Designing a minibinder against streptococcal arsenate reductase

How can a small protein cover a greasy patch while accommodating the charges around it? That was the problem at this site on arsenate reductase from Streptococcus, where phenylalanines, a methionine and alanines lay among arginines, a lysine and an aspartate.

Target sequence: MLTIYFGNSSKEQEKYEQFFDAHHIEYQKRLADKMGRRQLMALLAQTPDCFEILSPALLKYKRSRRFHFNQLLDLILVRPSRYLRLPIVIANDMVYAGVTLEDLRIFLPRDEKRRHYQELLSKE

Starting binder, 86 residues: GLVLKLEDGDISVYIRLISPSEYRILVKRKDEDGEEYLDERYEILLDPNIEFDEEDRKHIVLFAANLVKSNDKVDLKPTKEDIFAQ

Structure prediction before any mutation:
Amino acid sequence: MLTIYFGNSSKEQEKYEQFFDAHHIEYQKRLADKMGRRQLMALLAQTPDCFEILSPALLKYKRSRRFHFNQLLDLILVRPSRYLRLPIVIANDMVYAGVTLEDLRIFLPRDEKRRHYQELLSKE
Amino acid sequence: GLVLKLEDGDISVYIRLISPSEYRILVKRKDEDGEEYLDERYEILLDPNIEFDEEDRKHIVLFAANLVKSNDKVDLKPTKEDIFAQ
């Protein structure tokens, strides 16, 4: 099961959900703009370079190394859809930001890809 | 005080109670001789009015460790000139 954070475009959201449904991928969807403080902290903690999932406007915090942690969180939480590179997928303890429709095949089960390929060969 | 610590090679990141109600993330490094020193470039303050449970504190330390690792790709060896260049 994976978790996906969506922005405000319902039309784009439908395309991702159709992919997950078509490939029987269990997922939990969340709206980024409803993100809580604890969810944001967990997200930032799971990312080897958390500023890669954030807007370039926040790079000043990375470079300064001097800030109030709670003020940074509060800034992002004012409008997560503005400060996060959405959609963000969390799968297998890995965080992927700015995930495109082409990237979604990363999340296909290895066994399902193998079985599907073998089924295609047998139906020649 | 409360110490929650994460180490990664020559770098230690931990949370320390520095007054009755103030927590701060501290970053320690090792110099060429293996002696530890405080990296004063990092000043990451935690709001004492927000209660952090143990899982929250773990996430905060991991965030700080990742921030340090990301910046270390740029410059890992402080000098007196680097210290005073602020």

The binder's fourth strand paired with the target's backbone from Arg65 to Phe69, and its first helix lay across target Met41, Ala45 and Pro48. All structures and binding outcomes here were computed by a prediction model, not measured. Each step made one or more swaps in the current lead, the best binder up to that point.

1. Ile44His replaced a fourth-strand residue that rested against target Phe67. Predicted binding was sharply reduced, and no reliable complex emerged. A polar imidazole was probably a poor neighbour for the aromatic patch.

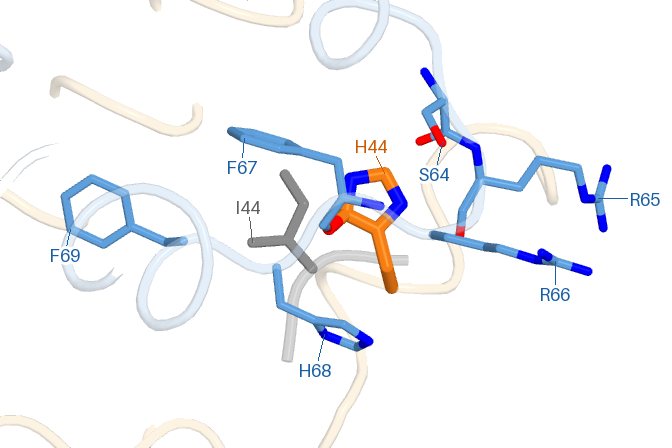
Ile44His near target Arg65, Phe67 and Phe69, with the old side chain gray, the new one orange and target residues blue. Only one of the repeated predictions is pictured each time, with dashes for its possible hydrogen bonds; the text counts only contacts that most of the models share.

2. Phe52His changed a loop residue that only grazed target Met41 and Asn70. Predicted affinity rose greatly, and this became the current lead. The histidine remained just as peripheral. Elsewhere, binder Ile44 reached target Phe69, binder Arg41 left the like-charged target Arg65, and binder Glu40 and Tyr42 lost hydrogen bonds. The histidine's own contacts did not explain the gain.

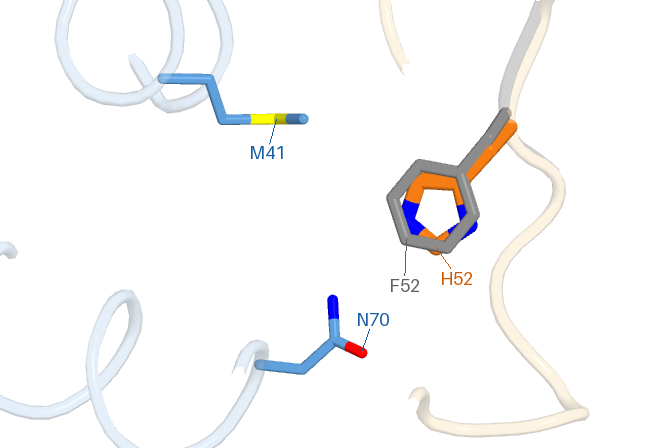
Phe52His beside target Met41 and Asn70.

3. Leu45Lys altered a strand residue whose backbone hydrogen-bonded to target Phe67 and Phe69 while it leaned on target His68. Predicted affinity fell steeply, with no dependable placement of the binder. A positive charge near target Arg66 may have disturbed the strand pairing.

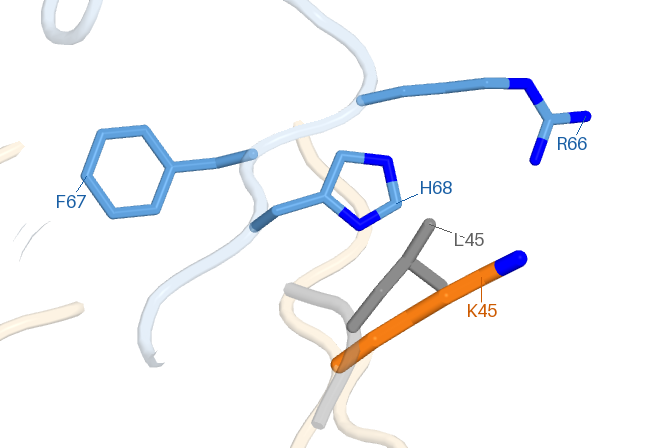
Leu45Lys with target Arg66, Phe67 and His68.

4. Glu55Asp and Ile60Lys came together in the helix, where the glutamate had no lasting partner and the isoleucine touched target Met41 and Phe69. The pair greatly reduced predicted binding and left the docking uncertain. Burying lysine's charge was the likelier cause, although neither swap was isolated.

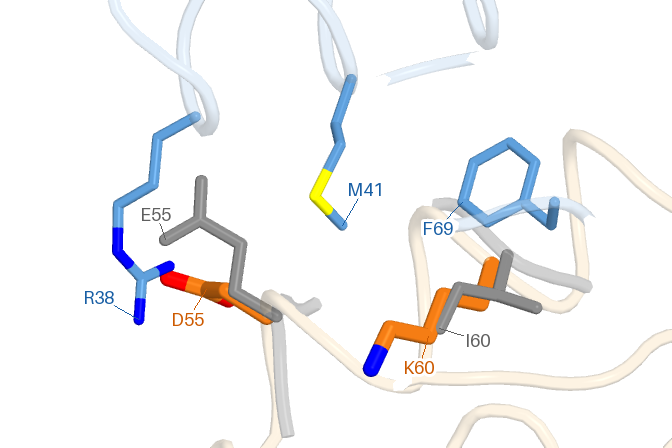
Ile60Lys and Glu55Asp near target Arg38, Met41 and Phe69.

5. Ile60Phe changed the same contact with target Met41 and Phe69, while Asn71Met replaced a helix residue hydrogen-bonded to the backbone of target Lys62. There was a large fall in predicted affinity, and no trustworthy structure. Crowding by the ring or loss of the hydrogen bond could have been responsible.

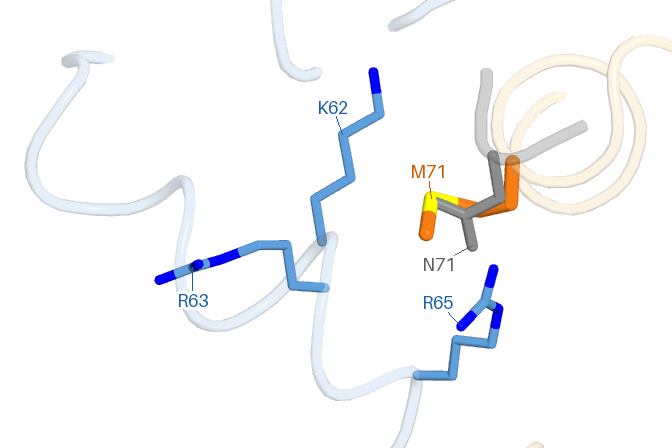
Asn71Met with target Lys62, Arg63 and Arg65.

6. Tyr42Ala trimmed a strand residue that brushed target Ser64 and Arg65, and Asp56Asn neutralized a helix residue that formed a salt bridge with target Arg38 and touched Met41. Predicted binding was heavily reduced, and the model settled on no clear arrangement. Losing the charge pair was a plausible reason, but the tyrosine may also have mattered.

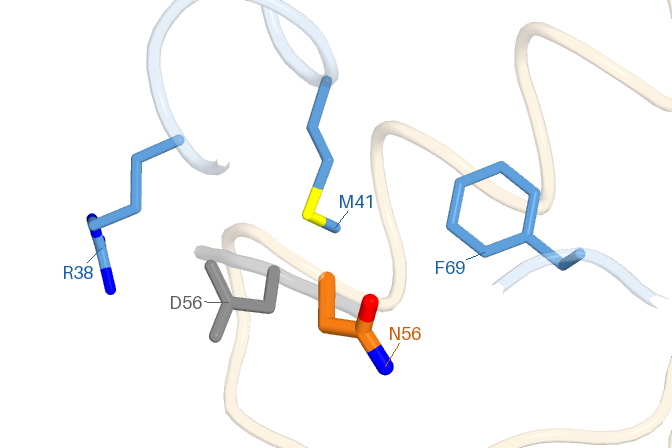
Asp56Asn, laid onto the earlier design's pose, near target Arg38, Met41 and Phe69.

7. This step combined Phe63Trp, Asn66Gln and Ser70Asp along the helix. The phenylalanine had touched target Cys50, Phe67 and Phe69. The asparagine had hydrogen-bonded to the backbone of target Ala45 and Thr47, and the serine to target Asp49 and Lys62. Predicted affinity fell sharply, leaving no credible complex. Added bulk, a misplaced amide or repulsion from target Asp49 could each have contributed.

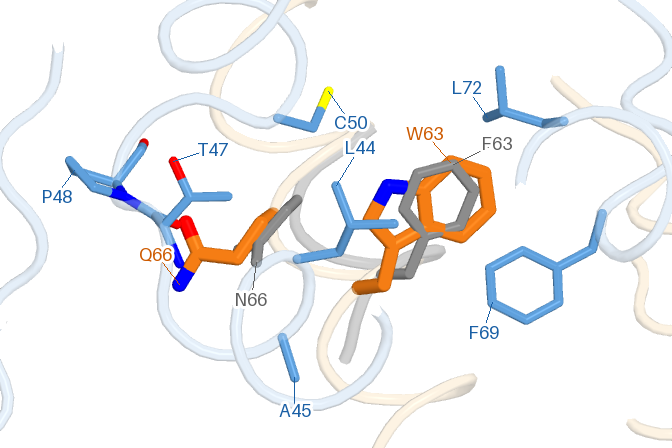
Phe63Trp and Asn66Gln among target Ala45, Thr47, Cys50 and Phe69.

8. Glu55Phe put a ring at a helix position without a regular target partner. Predicted binding was essentially unchanged, and the swap was not kept. The ring met target Arg38 and binder His52 hydrogen-bonded to target Asn70, but binder Ile60 lost target Met41 and binder Ser70 lost its bond to target Lys62. These shifts may have cancelled out.

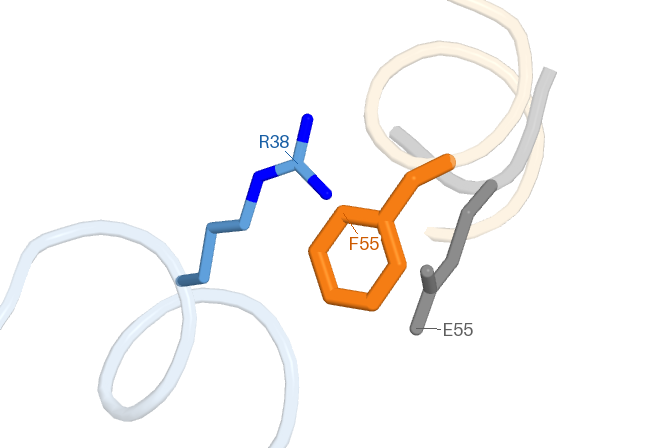
Glu55Phe beside target Arg38.

9. Ile60Val shortened the helix side chain lying against target Met41 and Phe69. Predicted affinity fell. Valine still reached the phenylalanine but missed the methionine, and a new contact between binder Lys69 and target Pro48 did not compensate. Isoleucine's extra carbon apparently helped fill this space.

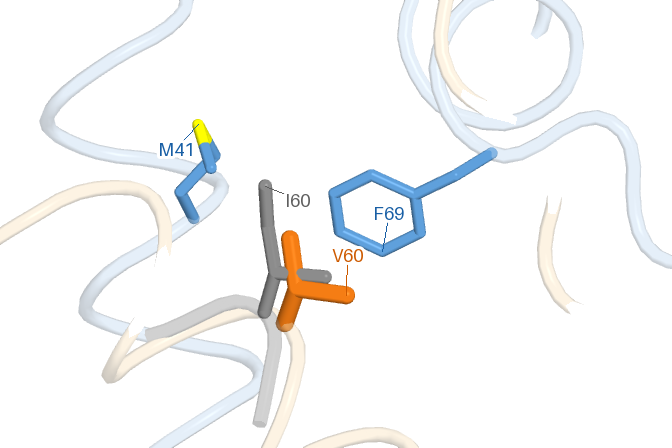
Ile60Val with target Met41 and Phe69.

10. Tyr42Glu and Asn66Asp introduced acids where the tyrosine had skimmed target Ser64 and Arg65 and the asparagine had bonded to the backbone of target Ala45 and Thr47. Predicted binding was greatly reduced, and the binder could not be placed reliably. Aspartate cannot donate hydrogen bonds to backbone carbonyls as asparagine can, which may explain part of the loss.

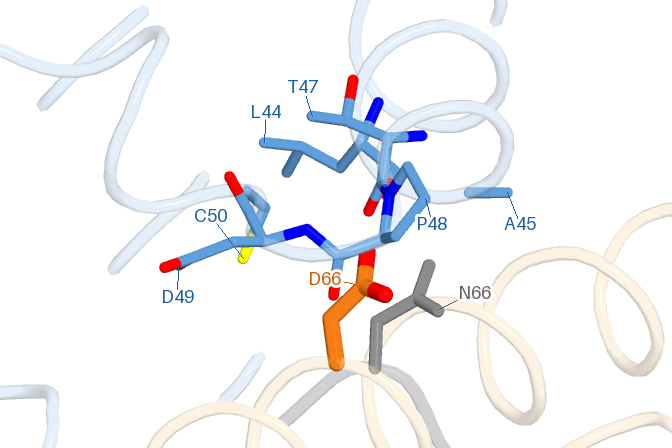
Asn66Asp, laid onto the earlier design's pose, near target Ala45, Thr47 and Pro48.

11. Ser70Val removed the helix hydroxyl bonded to target Asp49 and Lys62, and Lys73Gly changed a loop residue with no stable contact. Predicted binding improved, and both swaps entered the current lead. Valine nestled against the same target residues, glycine stayed uninvolved, and binder Lys69 met target Pro48. Packing may have served better than exposed hydrogen bonds, though a more flexible loop could also have helped.

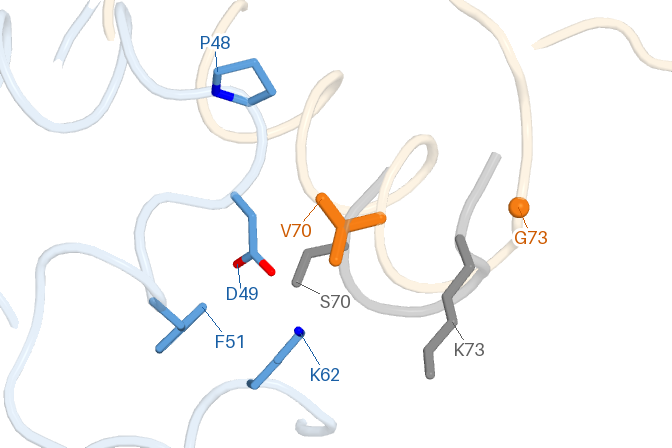
Ser70Val and Lys73Gly with target Pro48, Asp49, Phe51 and Lys62.

12. Ile60Arg again replaced the helix residue facing target Met41 and Phe69. Predicted affinity fell a long way, with no convincing bound structure. A long, charged side chain probably suited neither the size nor the chemistry of this nonpolar spot.

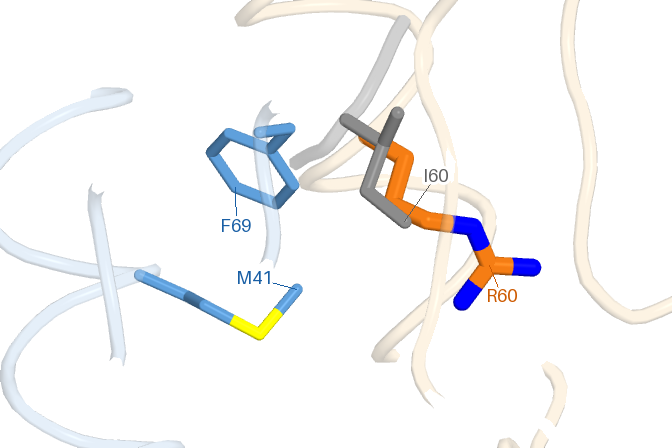
Ile60Arg beside target Met41 and Phe69.

13. Arg41Glu reversed a strand charge that again lay near target Arg65, and Leu67Phe enlarged a helix residue touching target Phe67. Together they reduced predicted binding. The glutamate scarcely reached the arginine and formed no salt bridge, while the new ring kept leucine's partner. These contacts left the loss unexplained.

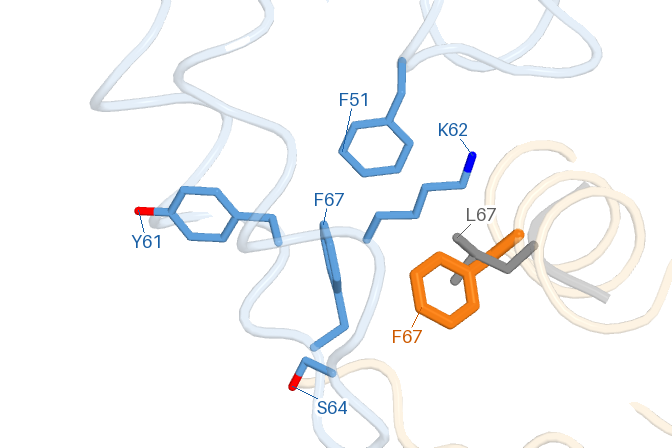
Binder Leu67Phe among target Phe51, Tyr61, Lys62 and Phe67.

14. Lys30Tyr in the third strand and Asp75Thr in a loop, neither at a steady contact, accompanied His59Leu, at a helix position covering target Met41, Ala42 and Ala45. Predicted binding was about unchanged, so the current lead stood. Leucine kept histidine's partners and binder Glu55 reached target Arg38, perhaps offset by binder Phe63 and Lys69 leaving target Cys50 and Pro48, respectively.

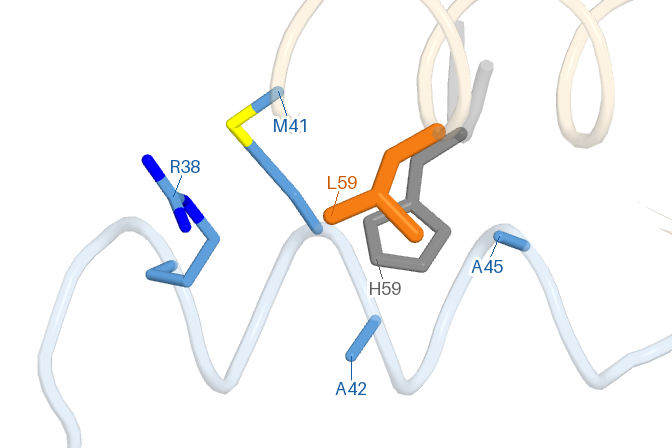
His59Leu with target Arg38, Met41, Ala42 and Ala45.

15. Leu76Val shortened a loop residue that had no persistent target contact. Predicted affinity stayed about level, and the swap was dropped. Valine found no partner either, consistent with a position outside the interface.

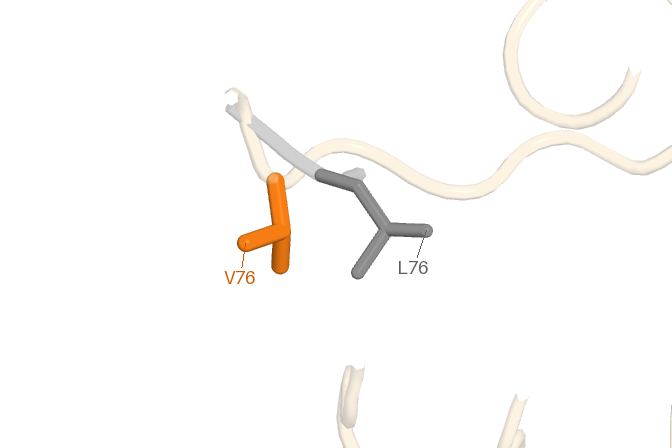
Leu76Val, with no target residue close enough to draw.

16. Arg41Glu, His59Phe and Val70Ser changed the residues lying, respectively, near target Arg65, over target Met41, Ala42 and Ala45, and against target Asp49 and Lys62. Predicted binding was strongly reduced. The glutamate hardly met its neighbour, the ring added target Arg38, the serine bonded only to target Asp49, and binder Asn71 touched target Lys62. Giving up valine's packing may have hurt, but the swaps could not be separated.

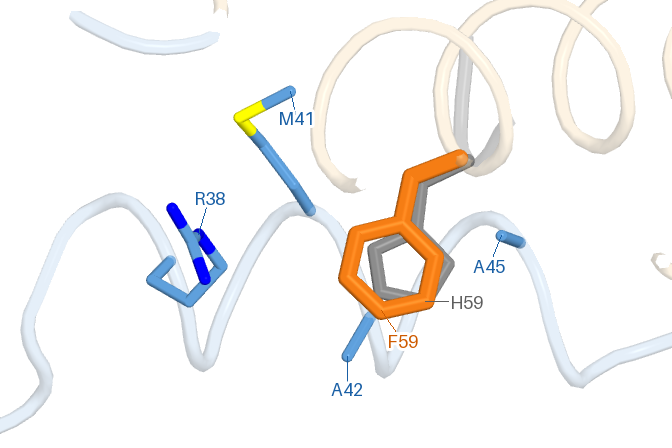
His59Phe near target Arg38, Met41, Ala42 and Ala45.

17. Leu46Ser replaced a loop residue resting on target Phe69, alongside His59Leu over target Met41, Ala42 and Ala45. Predicted affinity fell drastically, and the binder's position became uncertain. Since His59Leu had been tolerated in step 14, suspicion fell on the lost hydrophobic cover for target Phe69.

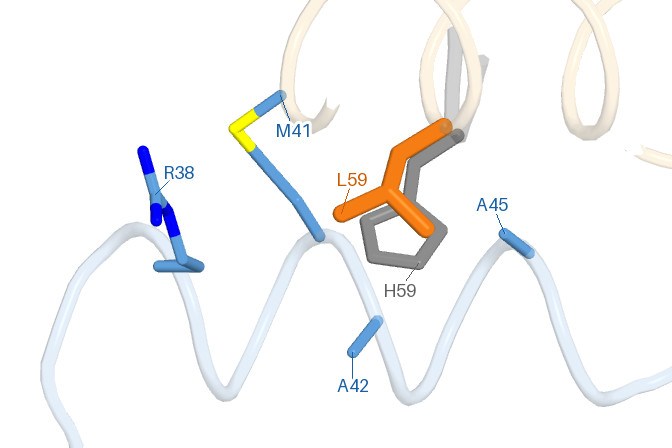
His59Leu beside target Arg38, Met41, Ala42 and Ala45.

18. Asp33Asn, in a loop without steady contacts, joined Ile44Val, whose isoleucine now touched target Phe69, and His59Leu over target Met41, Ala42 and Ala45. Predicted affinity rose, and all three passed into the current lead. Valine and leucine kept their predecessors' partners, and asparagine gained none. Binder Glu55 met target Arg38, while binder Phe63 left target Cys50 and Phe67. A subtle repacking was possible, but no single swap could be credited.

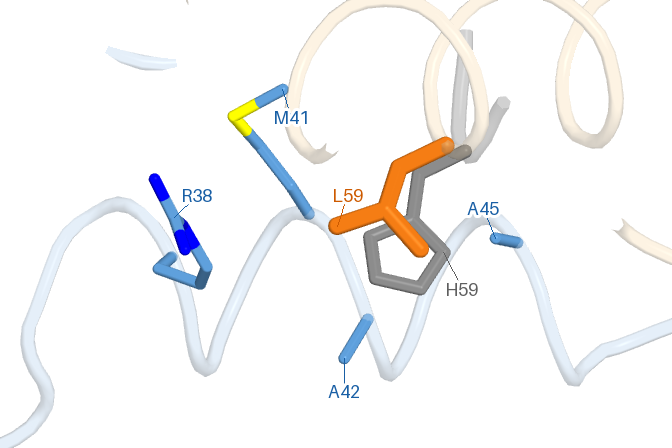
His59Leu among target Arg38, Met41, Ala42 and Ala45.

19. Leu46Met, Leu59Met and Val70Trp lengthened the residues touching, respectively, target Phe69, the target patch of Met41, Ala42 and Ala45, and target Asp49. Predicted binding was greatly reduced. The methionines kept those partners, tryptophan hydrogen-bonded to target Asp49 and spread onto Phe51 and Lys62, and binder Phe63 regained target Cys50. However, binder Tyr42, His52 and Glu55 lost contacts with target Arg65, Asn70 and Arg38, suggesting that the larger side chains had shifted the binder.

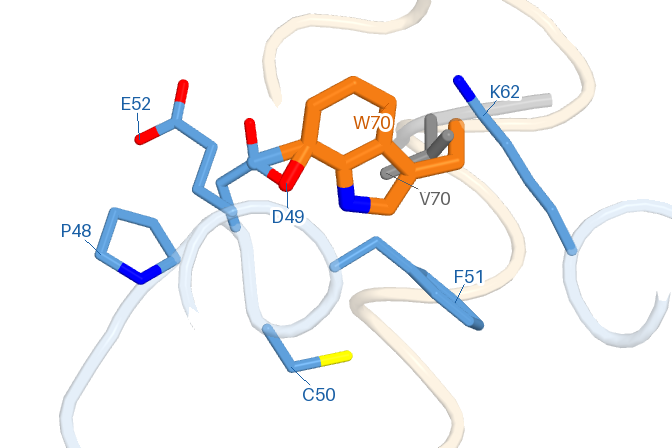
Val70Trp, with the old binder laid onto the new pose, near target Asp49, Phe51 and Lys62.

The best design came from step 18 and carried Asp33Asn, Ile44Val, Phe52His, His59Leu, Ser70Val and Lys73Gly. Its predicted binding was much improved over the start, and its interface was modelled with confidence.

Final binder: GLVLKLEDGDISVYIRLISPSEYRILVKRKDENGEEYLDERYEVLLDPNIEHDEEDRKLIVLFAANLVKVNDGVDLKPTKEDIFAQ

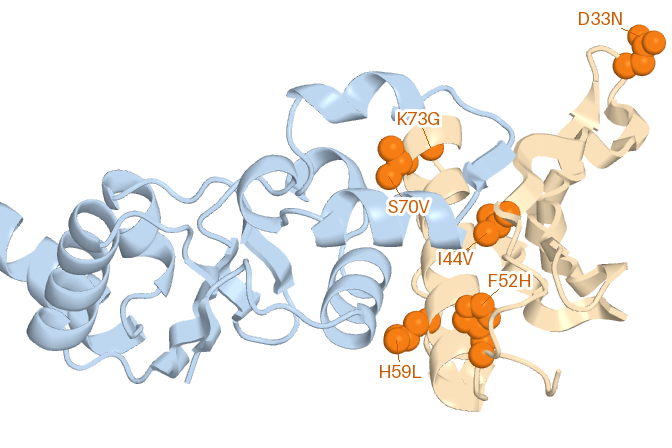
The final complex, with the target pale blue, the binder pale orange and side chains that differ from the start as orange spheres.

What did this target want? The predictions favored a binder strand whose Glu43 and Leu45 paired with the target backbone, with the glutamate also forming a salt bridge to target Arg66. They favored moderately sized aliphatic residues at binder positions 44, 46 and 60 around target Phe69, with isoleucine the best tried at 60. Binder Phe63 and Leu67 completed the cover of the aromatic patch, while Leu59 and Val70 packed nearby, though these two were adopted only alongside other swaps.

At the rim, the favored design held binder Asp53 and Asp56 against target Arg38, and the amide of binder Asn66 against the target backbone. The predictions argued against polar or charged residues in the hydrophobic centre and, less cleanly because those swaps came in groups, against removing the rim's polar anchors or adding bulky rings along the helix's contact face.